A nanobody against a bacterial four-helix bundle copper-binding protein

Our target is a copper-binding protein from bacteria, folded as a bundle of four helices. Here is its sequence, which may be one domain of the full protein: MSHHSSPEMQACIANCLDCFAKCEMCIAHCIGEAGMEACLKACLDCATTCPACVTLMSYESPLHAKMCGVCADACAICATECEKFPDHDHCRLCAEACRKCEASCHAMSQGM

The site lies mostly along the helices, where hydrophobic side chains sit among charged and polar ones. The binder is a nanobody, and we start from this sequence: QVQLQESGGGLVQAGGSLRLSCAASGSVSSILFTGWYRQAPGKQRELLASILSDDDTLYADSVKDRFTISRDNAKNTVYLQINSLKPEDTAVYYCNSFVMISPGIIRMYWGQGTQVTVSS

Backbone model:
């Protein structure tokens, strides 16, 4: 029973899970690669915040809006950094997921 | 309490195959996401494959031709079939799942890991 879960929140949770997976995959390909240090750090930030967003949204924590705001910021930075590497498939896919997650997390941070 | 238990690891010759299992037990309503990771000594843990509740899957390039993730919702179990194993696949393999443990509550869990050792 998801008695407090709106369709918008369910979509945001799905976006955070997809973004988490894409960032985790991107991290694996950035480690040890010259010139990708900012992208790596941004993906690490998203991989940290997206799981927290999922959990806090799931029970509508009083903190979920603030956490979604932080996650939206992390996703925006990550998308920007990953977009610098359009020839890297993992970065492109991660940026796309991060842009979706940024938008839905931003909406959650504003009260939906 | 929810627990994730990996199994199916072991020692295998290069070119061999194993089937890893990640079984969720306890107060499990549903599983929304499972990722299979590995970590070799001195290396960062890396995501190999993931599966969402709608069966959308993602694979690392290094394994996508050799590894297959699948699930059995009736058993609350996610599998990783690992084929054509190479010595560089030697690592501890972990599962990570987002589990709905009460109506509306989702939490992330890690298993304890299962060792895979590939001899040359």
């Amino acid at each position: 029973m998801s008695h407090h879960s709106s369709p918008e929140m369910q979509a945001c949770i799905a976006n955070c899970l997809d973004c988490f997976a894409k960032c985790e995959m991107c991290i694996a390909h950035c480690i040890g690669e010259a010139g990708m240090e900012a992208c790596l750090k941004a993906c690490l930030d998203c991989a940290t915040t997206c799981p927290a967003c999922v959990t806090l949204m799931s029970y509508e924590s009083p903190l979920h809006a603030k956490m979604c705001g932080v996650c939206a910021d992390a996703c925006a930075i990550c998308a920007t950094e990953c977009e610098k590497f359009p020839d890297h498939d993992h970065c492109r896919l991660c940026a796309e997921a991060c842009r979706k997650c940024e938008a839905s997390c931003h909406a959650m941070s504003q009260g939906m | 309490q929810v627990q994730l238990q990996e199994s199916g690891g072991g020692l295998v010759q290069a070119g061999g195959s194993l089937r890893l299992s990640c079984a969720a037990s306890g107060s499990v309503s549903s599983i929304l996401f499972t990722g299979w990771y590995r970590q070799a000594p001195g290396k960062q843990r890396e995501l190999l494959a993931s599966i969402l509740s709608d069966d959308d899957t993602l694979y690392a390039d290094s394994v996508k031709d050799r590894f297959t993730i699948s699930r059995d919702n009736a058993k609350n179990t996610v599998y990783l079939q690992i084929n054509s194993l190479k010595p560089e696949d030697t690592a501890v393999y972990y599962c990570n799942s987002f589990v709905m443990i009460s109506p509306g509550i989702i939490r992330m869990y890690w298993g304890q890991g299962t060792q895979v050792t590939v001899s040359s």

Residues are numbered sequentially along each chain, with no antibody numbering scheme. All structures and outcomes here come from a structure prediction model, so real binding may differ.

One stretch of the target presents Ile13, Leu17, Phe20, Ala21 and Met25, interspersed with Asp18, Lys22 and Glu24. Another contributes Pro51, Val54, Thr55 and Ser58. In the starting design, the nanobody meets the first stretch with CDR1, CDR2 and some framework residues, including Tyr37, which hydrogen-bonds to target Glu24. CDR3 reaches across both stretches. Each trial changes the best design so far, which we call the parent sequence, and is compared with it.

1. We begin in CDR2 with L58F, which is predicted to be strongly deleterious. In the parent sequence, the binder's Leu58 lies against target Ala21, Lys22 and Met25. With phenylalanine there, the nanobody cannot be placed with confidence, so we have no new contacts to read. A rigid ring may be awkward in the space that leucine occupies.

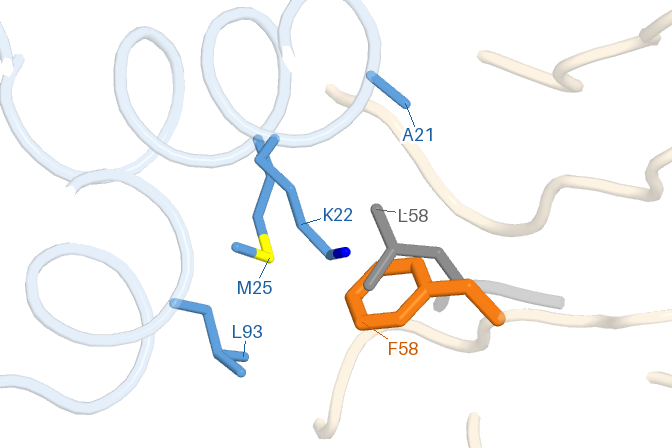
L58F beside target Ala21, Lys22 and Met25, with the old side chain in gray, the new one in orange and the target's residues in blue. Each close-up shows one of several predicted models, with close polar atoms joined by dashes; the discussion ignores those that don't recur across predictions.

2. At the same position, L58N scores far below the parent sequence. Again we get no reliable picture of the complex. Asparagine is close to leucine in size, but its amide needs hydrogen-bond partners, and the side chains of target Ala21 and Met25 offer little. That suggests hydrophobic character matters here.

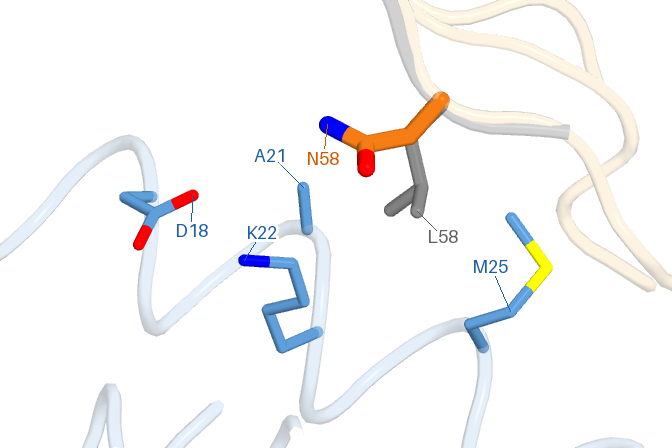
L58N, superimposed on the earlier design's pose, with target Asp18, Ala21, Lys22 and Met25.

3. The combination L52F/Y59L/F98Y is far inferior by the score. In the parent's CDR2, Leu52 rests on target Leu17 and Tyr59 grazes target Met25. In CDR3, Phe98 sits among target Leu17, Phe20, Pro51 and Val54. A hydroxyl could be costly in that nonpolar patch, but the variant has no dependable placement, and we cannot separate the three changes.

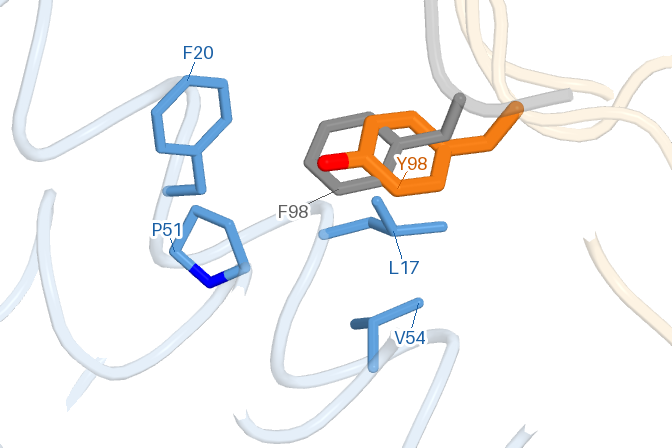
F98Y among target Leu17, Phe20, Pro51 and Val54.

4. Next comes F98L/I105N/I106D, all in CDR3, and it is predicted to be highly deleterious. The parent's Ile105 only brushes target Ser58 and Tyr59, whereas its Ile106 contacts target Ile13, Val54 and Ser58 and makes backbone hydrogen bonds to Thr55 and Ser58. The variant's pose is uncertain. Removing the ring at 98 and bringing a charge to a hydrophobic surface at 106 are both plausible causes.

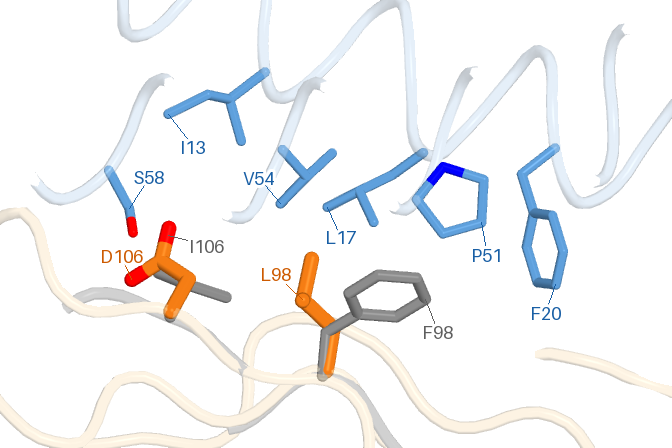
F98L and I106D, overlaid on the earlier design's pose, with target Ile13, Leu17, Phe20, Pro51, Val54 and Ser58.

5. With one change in each CDR, F33M/L52Q/P103I scores far below the parent sequence. The binder's Phe33 covers target Leu17, Phe20 and Ala21, its Leu52 shares Leu17, and its Pro103 skims target Met1 and His3. No trustworthy complex emerges after the changes. Perhaps a flexible methionine and a polar glutamine cover the area around target Leu17 less well.

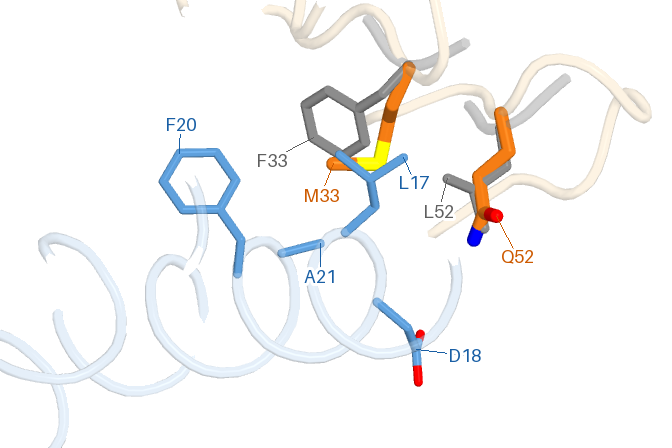
F33M and L52Q, overlaid on the earlier design's pose, with target Leu17, Asp18, Phe20 and Ala21.

6. L32T/P103R/I106P is much inferior by the score. The binder's Pro106 keeps the backbone hydrogen bond to target Thr55 and still touches Ser58, but loses the bond to Ser58 and the contacts with Ile13 and Val54. Proline has neither a backbone NH nor isoleucine's reach, which makes it a likely contributor. Binder Thr32 grazes target Leu17 as leucine does, and Arg103 finds no steady partner. Elsewhere, binder Met108 gains target Phe20, while Phe33 loses target Leu17 and Leu47 loses target Ala21.

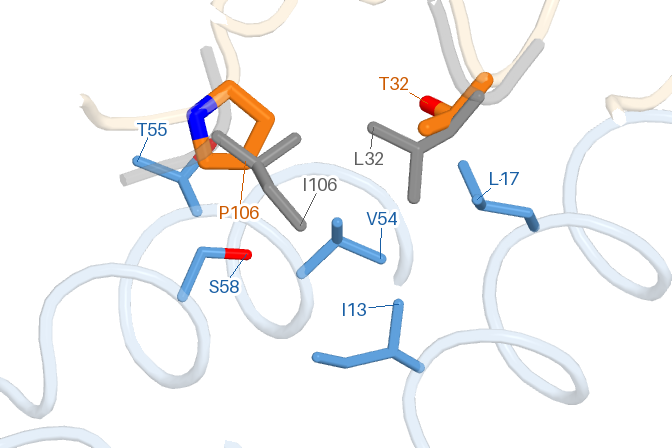
I106P and L32T with target Ile13, Leu17, Val54, Thr55 and Ser58.

7. Within CDR3, M100Q/I101L/R107L is predicted to be beneficial. Position 100 gives up a faint contact with target Ser2, position 101 has no steady contact before or after, and position 107 still just reaches target Thr55. Binder Leu52 gains target Asp18, while Phe33, Leu47 and Met108 lose their packing against target Leu17, Ala21 and Pro51, respectively. These contacts do not explain the gain, and no single change can take the credit. All three are carried forward as the new parent sequence.

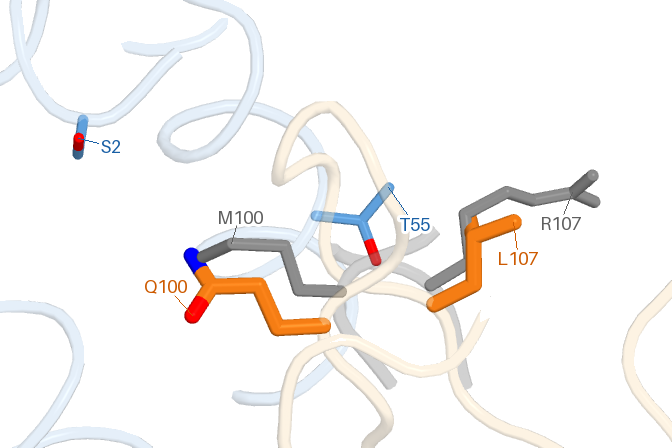
R107L and M100Q with target Ser2 and Thr55.

8. On that background, M108Q is predicted to be neutral. The binder's Met108 now makes only slight contact with target Pro51, and glutamine lightly touches both Pro51 and Phe20. A position this marginal seems able to accept a polar side chain. The parent sequence keeps methionine.

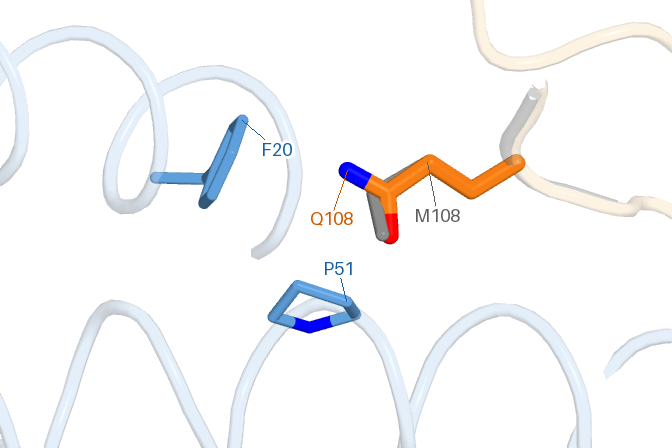
M108Q next to target Phe20 and Pro51.

9. In CDR1, T34A scores about level with the parent sequence. Neither threonine nor alanine makes steady contact with the target. Binder Phe98 picks up packing with target Val54, and Met108 with target Pro51, without any clear advantage. Thr34 stays.

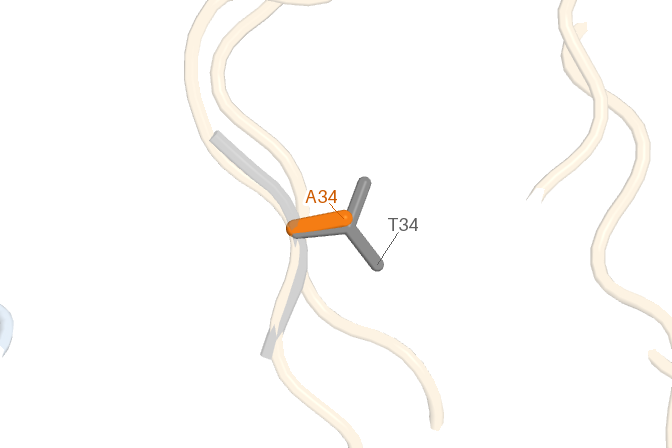
T34A, with no target residue near enough to be drawn.

10. Now F98Y comes on its own, and it is predicted to be strongly deleterious. The parent's Phe98 lies against target Leu17, Phe20 and Pro51. Tyrosine keeps Leu17 and Pro51 but loses Phe20, and binder Tyr37 loses its packing against target Glu24. The only chemical difference is a hydroxyl, so we can infer that this patch has little room for it, or nothing to compensate for burying it.

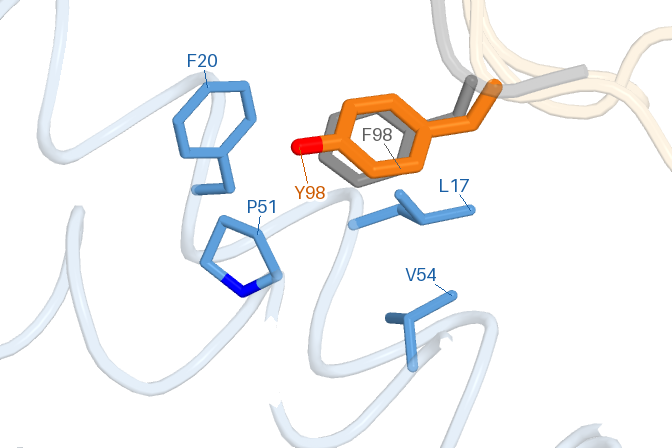
F98Y with target Leu17, Phe20, Pro51 and Val54.

11. A larger ring, F98W, is far inferior by the score. Tryptophan touches target Leu17 and Pro51 and reaches Val54, but it too loses Phe20. Being aromatic is evidently not enough. The particular fit of phenylalanine against target Phe20 may be what matters.

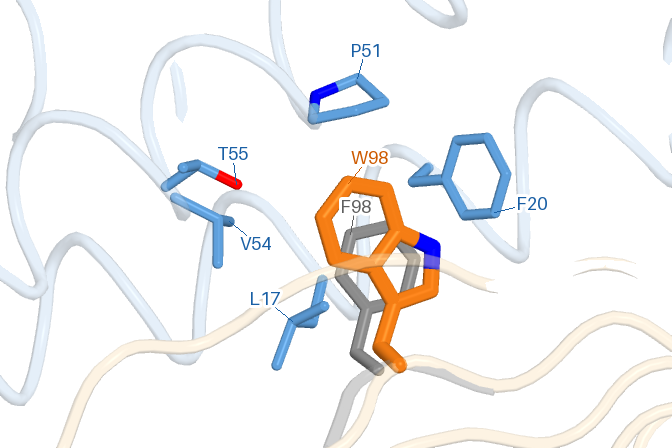
F98W with target Leu17, Phe20, Pro51, Val54 and Thr55.

12. L52V/P103W/G104T scores below the parent sequence. The shorter valine loses Leu52's contacts with target Leu17 and Asp18, and binder Leu32 comes off Leu17 as well. Trp103 has no steady partner. There are apparent gains: binder Thr104 meets target His4 and hydrogen-bonds to the backbone of Ser58, Phe98 and Met108 gain target Val54 and Pro51, and binder Asp56 is no longer near the like charge of target Asp18. The lost cover over Leu17 may outweigh these, though the changes are not isolated.

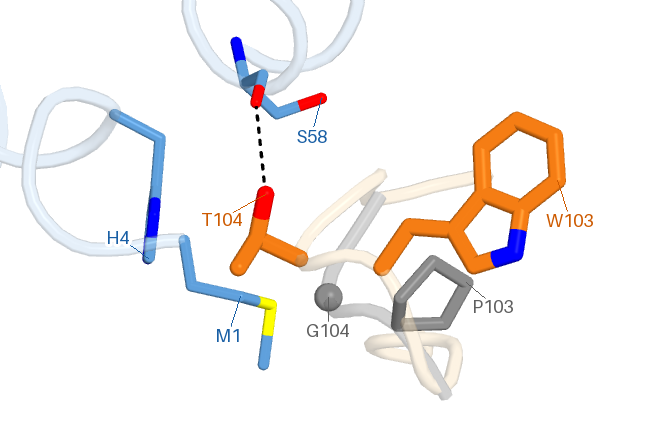
G104T and P103W with target Met1, His4 and Ser58.

13. For F33V/L52Y/F98L, the predicted effect is strongly deleterious. The nanobody takes a different pose. Its Val33 now meets target Ala21 and Met25, its Tyr52 meets Ala21, Lys22 and Met25, and its Leu98 meets Glu24. All three positions have left the area around target Leu17 and Phe20, which suggests that the original side chains together help set the nanobody's position.

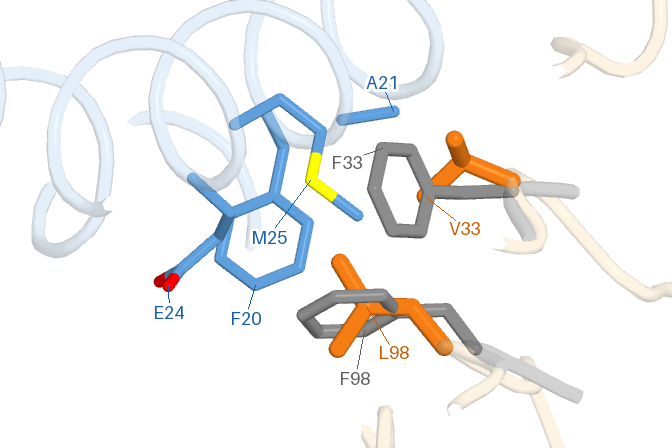
F98L and F33V, with the old binder superimposed on the new pose, beside target Phe20, Ala21, Glu24 and Met25.

14. Back in CDR2, L58T is inferior by the score. Threonine keeps target Met25 and forms a hydrogen bond to Lys22, but gives up leucine's packing against Ala21 and Lys22. Binder Phe33 and Leu47 regain target Leu17 and Ala21. The new hydrogen bond apparently does not repay the loss of a well-fitting hydrophobic side chain.

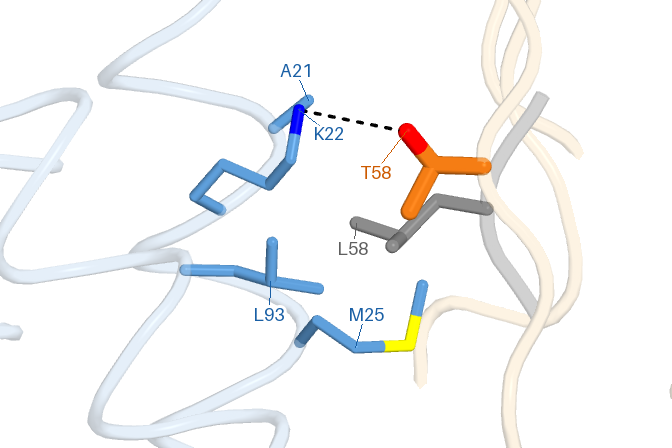
L58T with target Ala21, Lys22, Met25 and Leu93.

15. L58F/Y59E/P103V is predicted to be deleterious. The binder's Phe58 retains only target Met25, and its framework Ala60 loses that same methionine. Glu59 and Val103 make no steady contacts, where their predecessors make faint ones. The result fits the idea from trial 1 that a ring suits position 58 poorly, although the other changes may contribute.

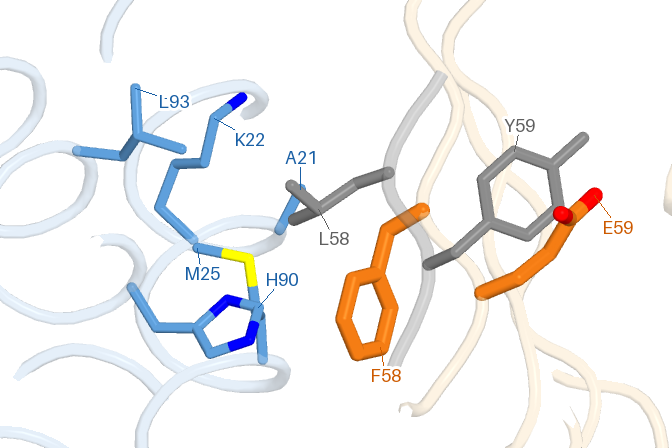
L58F and Y59E with target Ala21, Lys22, Met25 and His90.

16. With L52R/L58V/L107N, the design scores below the parent sequence. Binder Arg52 only skims target Ala14 and Asp18, with no salt bridge seen despite the opposite charge, and both it and Leu32 lose target Leu17. Val58 holds target Lys22 and Met25 but misses Ala21, while Asn107 stays in slight contact with target Thr55. Binder Phe33, Leu47 and Phe98 gain target Leu17, Ala21 and Val54, which may be too little to replace the two CDR2 leucines.

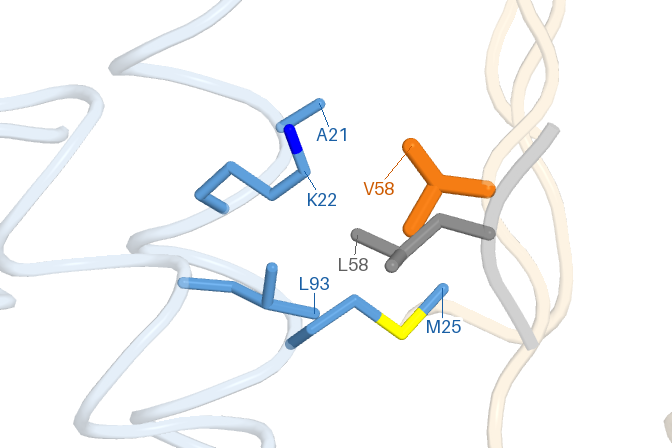
L58V with target Ala21, Lys22, Met25 and Leu93.

17. The CDR3 change I106V is far inferior by the score. Valine preserves the backbone hydrogen bonds to target Thr55 and Ser58, and the packing against Val54 and Ser58. What disappears is the contact with target Ile13. Isoleucine is just one carbon larger, and that extra reach appears to matter a great deal.

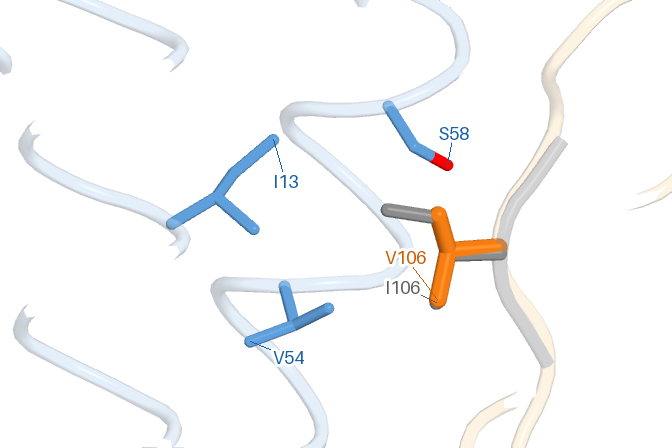
I106V with target Ile13, Val54 and Ser58.

18. In CDR1, F33W is predicted to be deleterious. Tryptophan lies on target Phe20 and Ala21 just as phenylalanine does, so we look at its neighbours. Binder Leu52 loses target Leu17 and Asp18, possibly displaced by the bigger ring. Binder Phe98 gains target Val54, and Asp56 is no longer close to target Asp18, but, as in trial 12, these do not rescue the design.

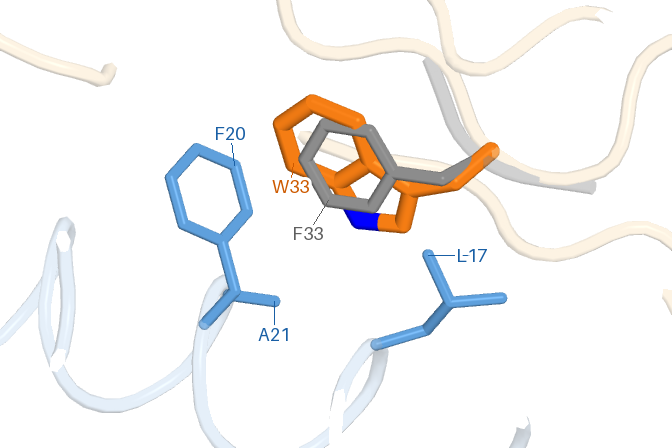
F33W with target Leu17, Phe20 and Ala21.

19. P103S, in CDR3, scores above the parent sequence. Proline makes only glancing contact with target Met1, and serine has no steady contact, so the interface does not explain the result. Serine might let the loop relax or suit an exposed position. The change is carried forward.

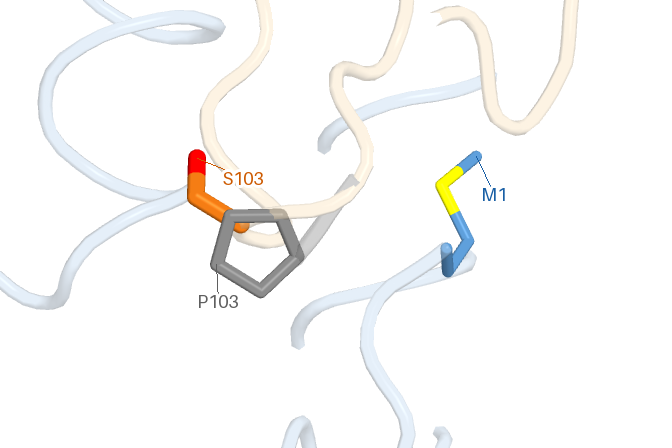
P103S near target Met1.

The best design overall therefore carries M100Q/I101L/P103S/R107L. It scores far above the starting design, and its interface is predicted with confidence. Here is its sequence: QVQLQESGGGLVQAGGSLRLSCAASGSVSSILFTGWYRQAPGKQRELLASILSDDDTLYADSVKDRFTISRDNAKNTVYLQINSLKPEDTAVYYCNSFVQLSSGIILMYWGQGTQVTVSS

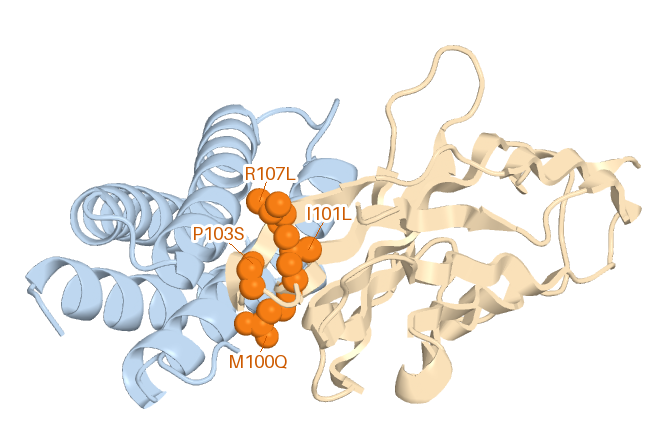
The whole final complex, with the target in pale blue, the binder in pale orange and the side chains that differ from the start as orange spheres.

So what does this target want from a binder? The predictions favor closely fitted hydrophobic side chains. In CDR3, they favor Phe98 against target Leu17, Phe20 and Pro51, and Ile106 reaching target Ile13 and Val54 while its backbone bonds to Thr55 and Ser58. In CDR2, they favor Leu58 across target Ala21, Lys22 and Met25, and in CDR1, Phe33 on target Phe20 and Ala21. Binder Leu52 on target Leu17 also looks useful, although it is never changed alone. Framework Tyr37 and Asp61 add hydrogen bonds to target Glu24 and His90, whose worth no trial tests.

The predictions argue against a hydroxyl at binder position 98, a larger ring at 98 or 33, a shorter side chain at 106, and an aromatic or small polar residue at 58. The gains come from CDR3 positions that touch the target little or not at all, for reasons the contacts leave open. For better predicted binding, keep the hydrophobic centre of the interface intact and explore the loop positions around it.